User: What chemical problem does this site on the bacterial DUF3047 domain-containing protein pose for a nanobody?
Target: MPRTTLSIAATAFLAALSIGSAFGQASKVVGEKAMFDDLPSPQFSGGGKDKAFKPKDWLEIETKLKISLAPEPPSKTADKITVKWYIAVKNPDKAGTYFLLTKTIDHVNVPLEEDIYCSVYLSPASIKRLTGSDKGGKNAVDLVGYEVLVGGEKKFEETNKNKVGWWNTSSDKISRSEVVPLLSKAETPFSNMWWDRYAEVSADKP
Starting nanobody: QVQLQESGGGLVQAGGSLRLSCAASGNPKYLRKMGWYRQAPGKEREFVAAIRWDGDTHYADSVKGRFTISRDNAKNTVYLQMNSLKPEDTAVYYCASGGGAYWGQGTQVTVSS

Structure prediction before any mutation:
């Protein structure tokens, strides 16, 4: 077997996009700073008349990734990628301090060489608990970071503010909390909306 | 909070073209993600095309290459240009906003063979 440095001279299966792959497959992840915005509750009705509907705001936190593998498998998909989310939200009881919310999401059958979205959510009930209102929850968010793992190895990380890795640093102002849960797209009413623009969430996650 | 009104449906021969419009009004935060869905008699409503505020688009495989979604943010209007129409494109077409929070009343598209 040629070494990883033989990507130029080796068979197609030994091309390396990054150094550090253990067994013949290099990976590259390109991503963006996460965006977050309010997303109104869905209404699933036909073209007929419906009851008055007053949506509440979910908070959608999302990023856009592009993933490459070398050699590229025939499926043109990555079997699994993992996104670890780190969200600092304002603590309503102590100004100047934050709760660190975390979520790890496994994605399967992820298309290669094209833009794909990954997302994480706060429900209206969670927003109301944090802010007193089930609308406008994006104003509670201060920091959004994430890490992308391929084959268990970190390949990309990004943050909207501060230095990457702020989520690993002990701080008097940021405390880990389970005060409200972060939800995957599959755990929300949006699971079937825009479904093929978002990386498929693993069905086997506890 | 949001109102959506479709127009431009009608009867067209196979191979022909139609352009649907969706005029939108209301809270702009609910207009950031817009899309078209359709429902044929006896079938479930299905996704057709979507557009985000930043211009990113997405299409169902069955319409990819034939349909084009676009938006005019100054007019709060979303369009669906439908080319190379087939009888199986016959359906009521609905405009939707948000994550499915708001829907129009629909416009009929009929493609004759």

Advisor: The site mixes charge and grease. The target's strands carry the acids D37, D38, D57, E60 and E62, alongside nonpolar L39, P40, F190, M193 and W194. A binder has to cover that surface without burying charges unpaired. The structures and binding effects here are a model's presumably reasonable guesses, and none has been measured. Numbering runs sequentially along each chain, with no antibody scheme.

User: In the first trial, would G98D be a predicted gain or loss for binding?

Advisor: A large loss. G98, in the binder's CDR3, only grazes the target's L39, P40 and W194. With aspartate, the model cannot place the nanobody reliably, perhaps because a carboxylate is forced into a tight, nonpolar spot.

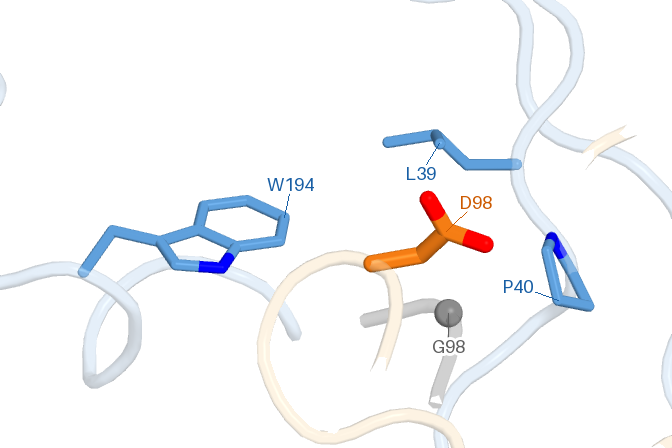
G98D near the target's L39, P40 and W194, with the old side chain gray, the new one orange and target residues blue. Only one of the repeated predictions is pictured each time, with dashes for its possible hydrogen bonds; only those that persist from model to model count as bonds in the text.

User: Is the A50Y+H58D variant expected to bind more tightly than the running best?

Advisor: No, far less tightly. In CDR2, A50 rests against the target's W194, and H58 against its D196 and R197. The variant has no dependable binding arrangement. Tyrosine may crowd W194, or aspartate may repel D196, but this pair cannot separate the two.

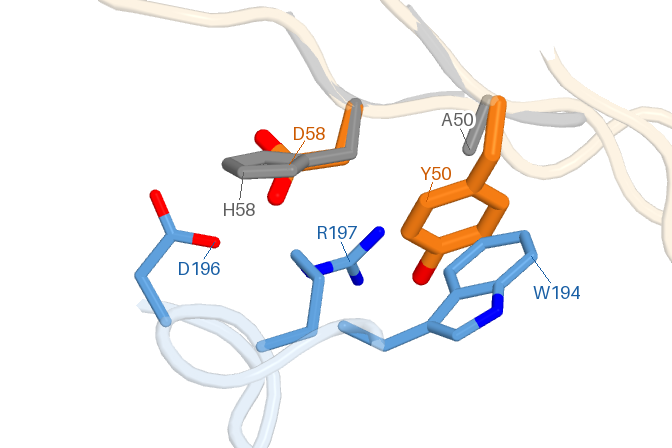
A50Y+H58D laid onto the earlier design's pose, with the target's W194, D196 and R197.

User: Is R52K predicted to be a poorer binder than the running best?

Advisor: Yes, much poorer. R52 in CDR2 forms a salt bridge with the target's E62 and lies against its Y117 and W194. Lysine keeps the charge, yet the predicted docking becomes uncertain. Arginine's flat guanidinium group probably matters, since it can pair with an acid while lying along aromatic rings.

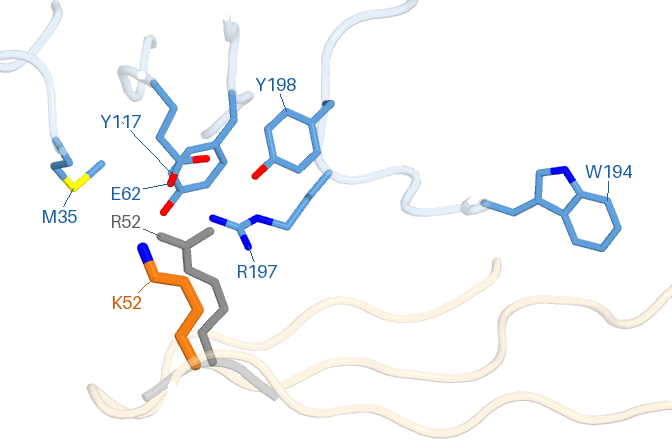
R52K with the target's E62, Y117, W194 and neighboring residues.

User: Which label fits the prediction for A50W+D56N: beneficial, detrimental or neutral?

Advisor: Detrimental. A50 sits against the target's W194, while D56 in CDR2 hydrogen-bonds to its Y117 and forms a salt bridge with its R197. The variant finds no convincing placement. Tryptophan adds considerable bulk and asparagine removes the charge that pairs with R197, so either could be responsible.

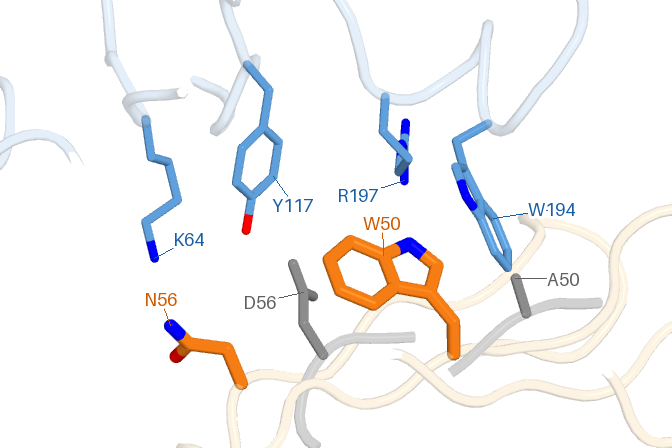
A50W+D56N with the target's K64, Y117, W194 and R197.

User: Would K33R be a gain or a loss for computed binding?

Advisor: A gain. K33 in CDR1 pairs with the target's E60 and hydrogen-bonds to its Y198. Arginine keeps both interactions, adds salt bridges to D37 and E62, and touches L39. Its longer reach and broader charged tip seem suited to clustered acids. K33R is carried forward in the running best.

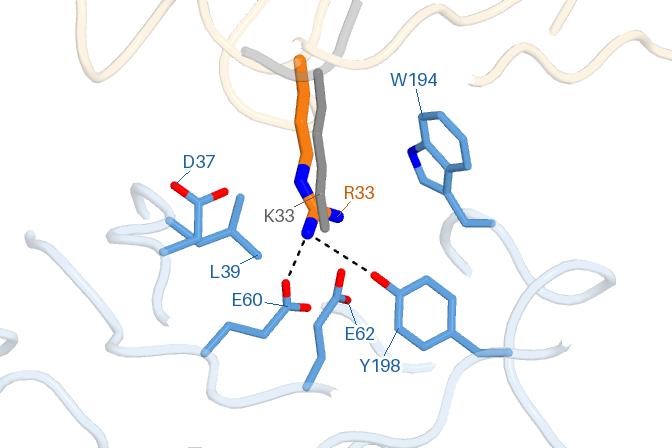
K33R among the target's D37, L39, E60, E62, W194 and Y198.

User: Does the model have Y30T binding more tightly than that design?

Advisor: No, far less tightly. Y30 in CDR1 lies against the target's P40 and D57 and hydrogen-bonds to D57. With threonine, no trustworthy complex emerges. It still has a hydroxyl, but is probably too short to reach the acid and has no ring to cover the proline.

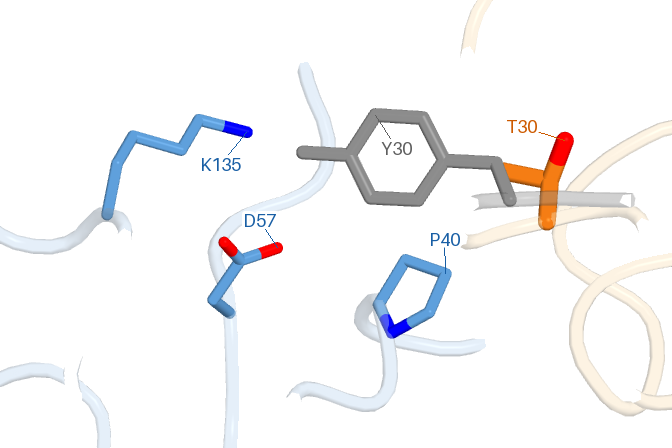
Y30T with the target's P40, D57 and K135.

User: Is G98E expected to make a poorer binder than the running best?

Advisor: Yes, a much poorer one. The binder's G98 now just brushes the target's P40, and glutamate leaves the docking unresolved, as aspartate did. A longer tether does not help, which suggests that the charge, or simply having a side chain, is the problem.

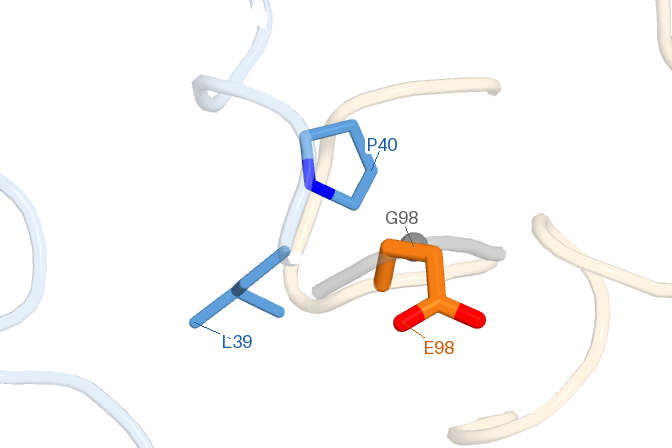
G98E beside the target's L39 and P40.

User: Is R33K+G98A predicted to be beneficial, detrimental or neutral?

Advisor: Strongly detrimental. The pair gives up R33's wider reach across the target's acids and adds a methyl group near its P40, and the model settles on no clear arrangement. This variant is also just the starting nanobody plus G98A. Since the start docks with K33, alanine is implicated: position 98 may lack room for any side chain, or need glycine's backbone flexibility.

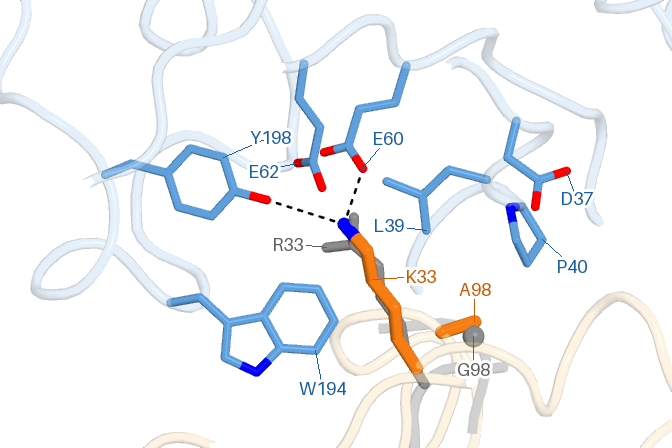
R33K+G98A with the target's D37, P40, E60, E62 and neighboring residues.

User: Would A101V be a modelled gain or loss?

Advisor: A loss. A101 in CDR3 nestles against the target's P40 and P55, whereas valine keeps only P40. Elsewhere, the binder's Y102 leaves P55, R52 leaves W194, and Y30 no longer rests against D57. The branched side chain may nudge the nanobody out of its close fit.

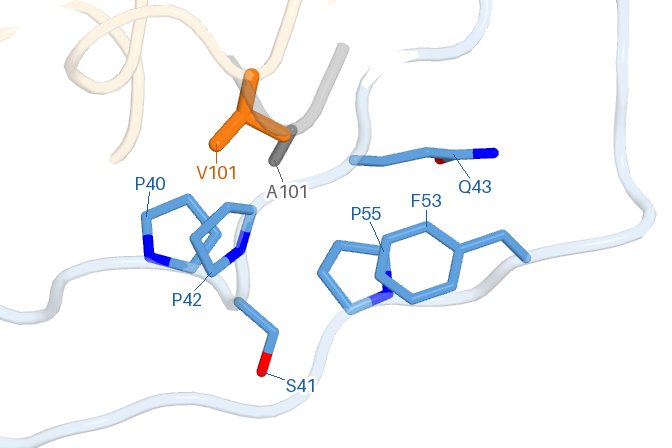
A101V with the target's P40, P55 and surrounding residues.

User: Is R32H predicted to bind more tightly than the running best?

Advisor: No, less tightly. R32 in CDR1 makes a salt bridge with the target's D37. Histidine still touches D37 and hydrogen-bonds to it, but is mostly uncharged, which likely weakens the pairing. The binder's R33 also loses D37 and L39, and its R52 slips off W194.

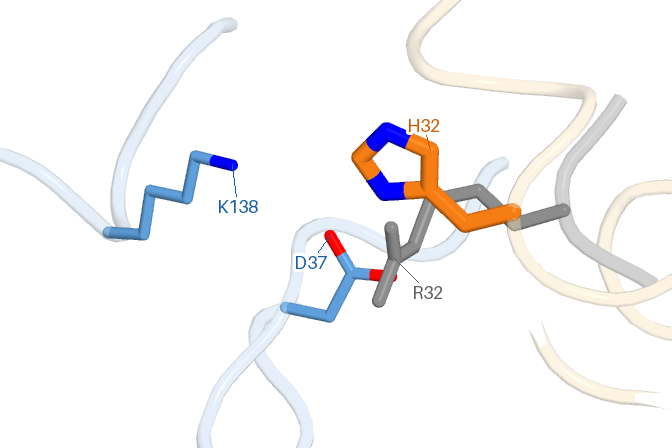
R32H with the target's D37 and K138.

User: Does Y102W come out as a poorer binder in the predictions?

Advisor: No, about an equivalent one. Y102 in CDR3 leans on the target's P55, and tryptophan covers P40 as well. Meanwhile, the binder's R32 comes close to the target's similarly charged K138, possibly offsetting the extra contact. The running best keeps tyrosine.

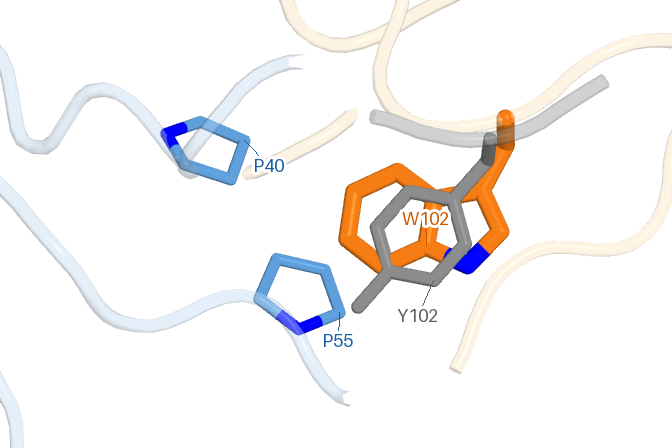
Y102W with the target's P40 and P55.

User: How would you label the computed effect of G99F: beneficial, detrimental or neutral?

Advisor: Strongly beneficial. G99 in CDR3 makes only glancing contact with the target's P42 and M193. Phenylalanine settles against L39, F190, M193 and W194, apparently filling a hydrophobic pocket that glycine left empty. The binder's R33 loses its D37 salt bridge and L39 contact, but burying the ring seems to outweigh that. G99F joins K33R in the running best.

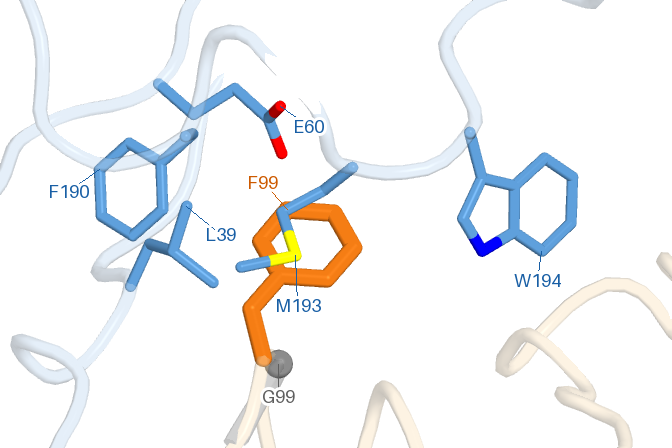
G99F with the target's L39, E60, F190, M193 and W194.

User: Would R52Q be an expected gain or loss for binding?

Advisor: A large loss. The binder's R52 still links the target's E62, Y117 and W194, and with glutamine the complex can no longer be modelled with confidence. Lysine offered charge without a flat end, and glutamine offers a flat end without charge. This position seems to need both, along with arginine's length.

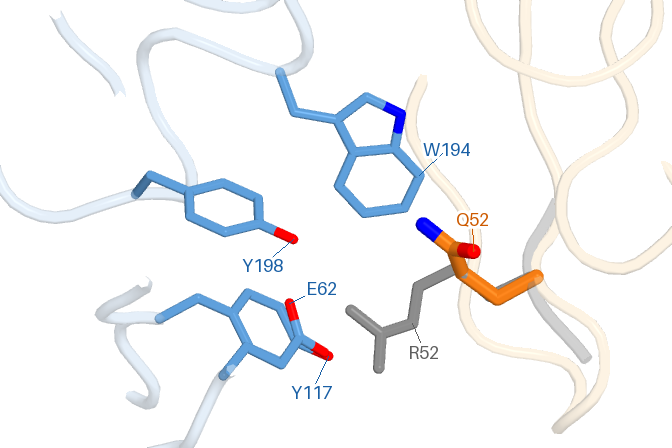
R52Q laid onto the earlier design's pose, with the target's E62, Y117, W194 and Y198.

User: Is the P28D+H58K variant modelled as binding more tightly than the running best?

Advisor: Yes, more tightly. The binder's H58 touches the target's W194 and R197 and hydrogen-bonds to its D196. Lysine lets go of R197, stays against W194 and forms a salt bridge with D196. Position 28 in CDR1 has no consistent target contact as either proline or aspartate. The new charge pair is a plausible explanation, but neither mutation appears alone, so the credit is uncertain. Both are carried forward.

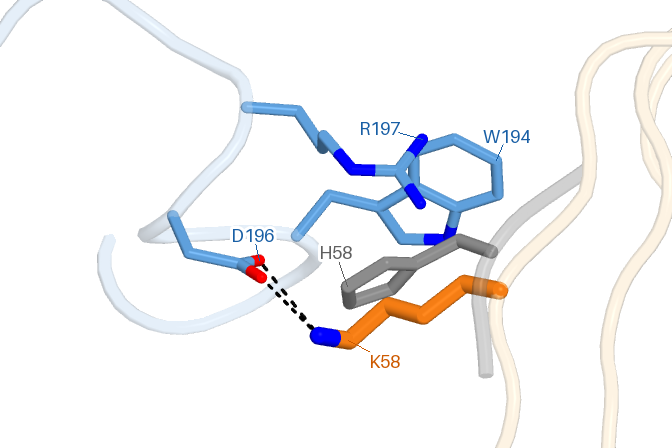
H58K with the target's W194, D196 and R197.

User: Is G100Q predicted to be a poorer binder than the running best?

Advisor: Yes, far poorer. G100 in CDR3 makes a backbone-to-backbone hydrogen bond with the target's Q43. Glutamine preserves it, and the binder's Y102 even gains contact with P40, so the contacts do not explain the drop. The loop may need a backbone shape that comes more easily to glycine. G100 stays.

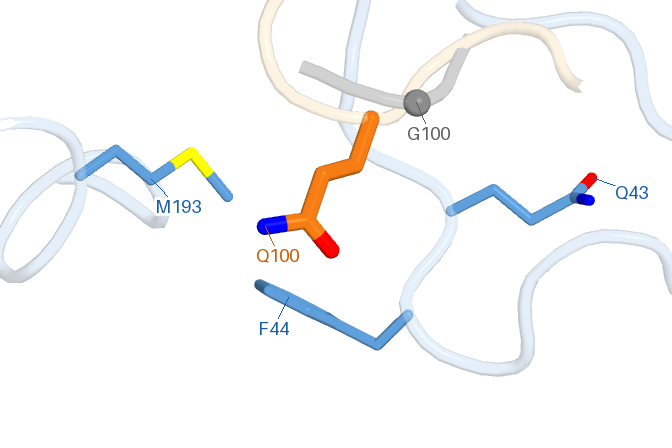
G100Q with the target's Q43, F44 and M193.

User: Which design is best overall?

Advisor: The one carrying P28D+K33R+H58K+G99F. It is predicted to bind far better than the start, and its interface is modelled with confidence.
Final nanobody: QVQLQESGGGLVQAGGSLRLSCAASGNDKYLRRMGWYRQAPGKEREFVAAIRWDGDTKYADSVKGRFTISRDNAKNTVYLQMNSLKPEDTAVYYCASGFGAYWGQGTQVTVSS

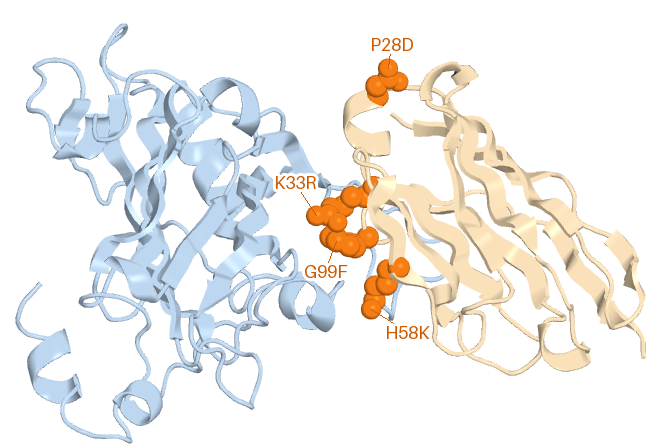
The whole final complex, with the target pale blue, the binder pale orange and side chains that differ from the start as orange spheres.

User: What does this target want from a binder?

Advisor: The predictions favor positive side chains facing its acids: K29 at the target's D38 and D57, R32 at D37, R33 at E60 and E62, and R52 between E62 and the rings of Y117 and W194. Arginine fares better than the alternatives tried at 32, 33 and 52. On the CDR2 side, the binder's K58 pairs with D196 and its D56 with R197, though neither is tested alone.

They also favor well-placed rings: F99 in the pocket formed by the target's L39, F190, M193 and W194, Y30 across P40 and D57, and tyrosine or tryptophan at 102 against P55.

Around those anchors, they favor staying small, with glycine at binder positions 98 and 100 and alanine at 101. The changes to avoid are acids or even a methyl group at 98, shortening Y30, replacing R52 and, less certainly, large rings at 50.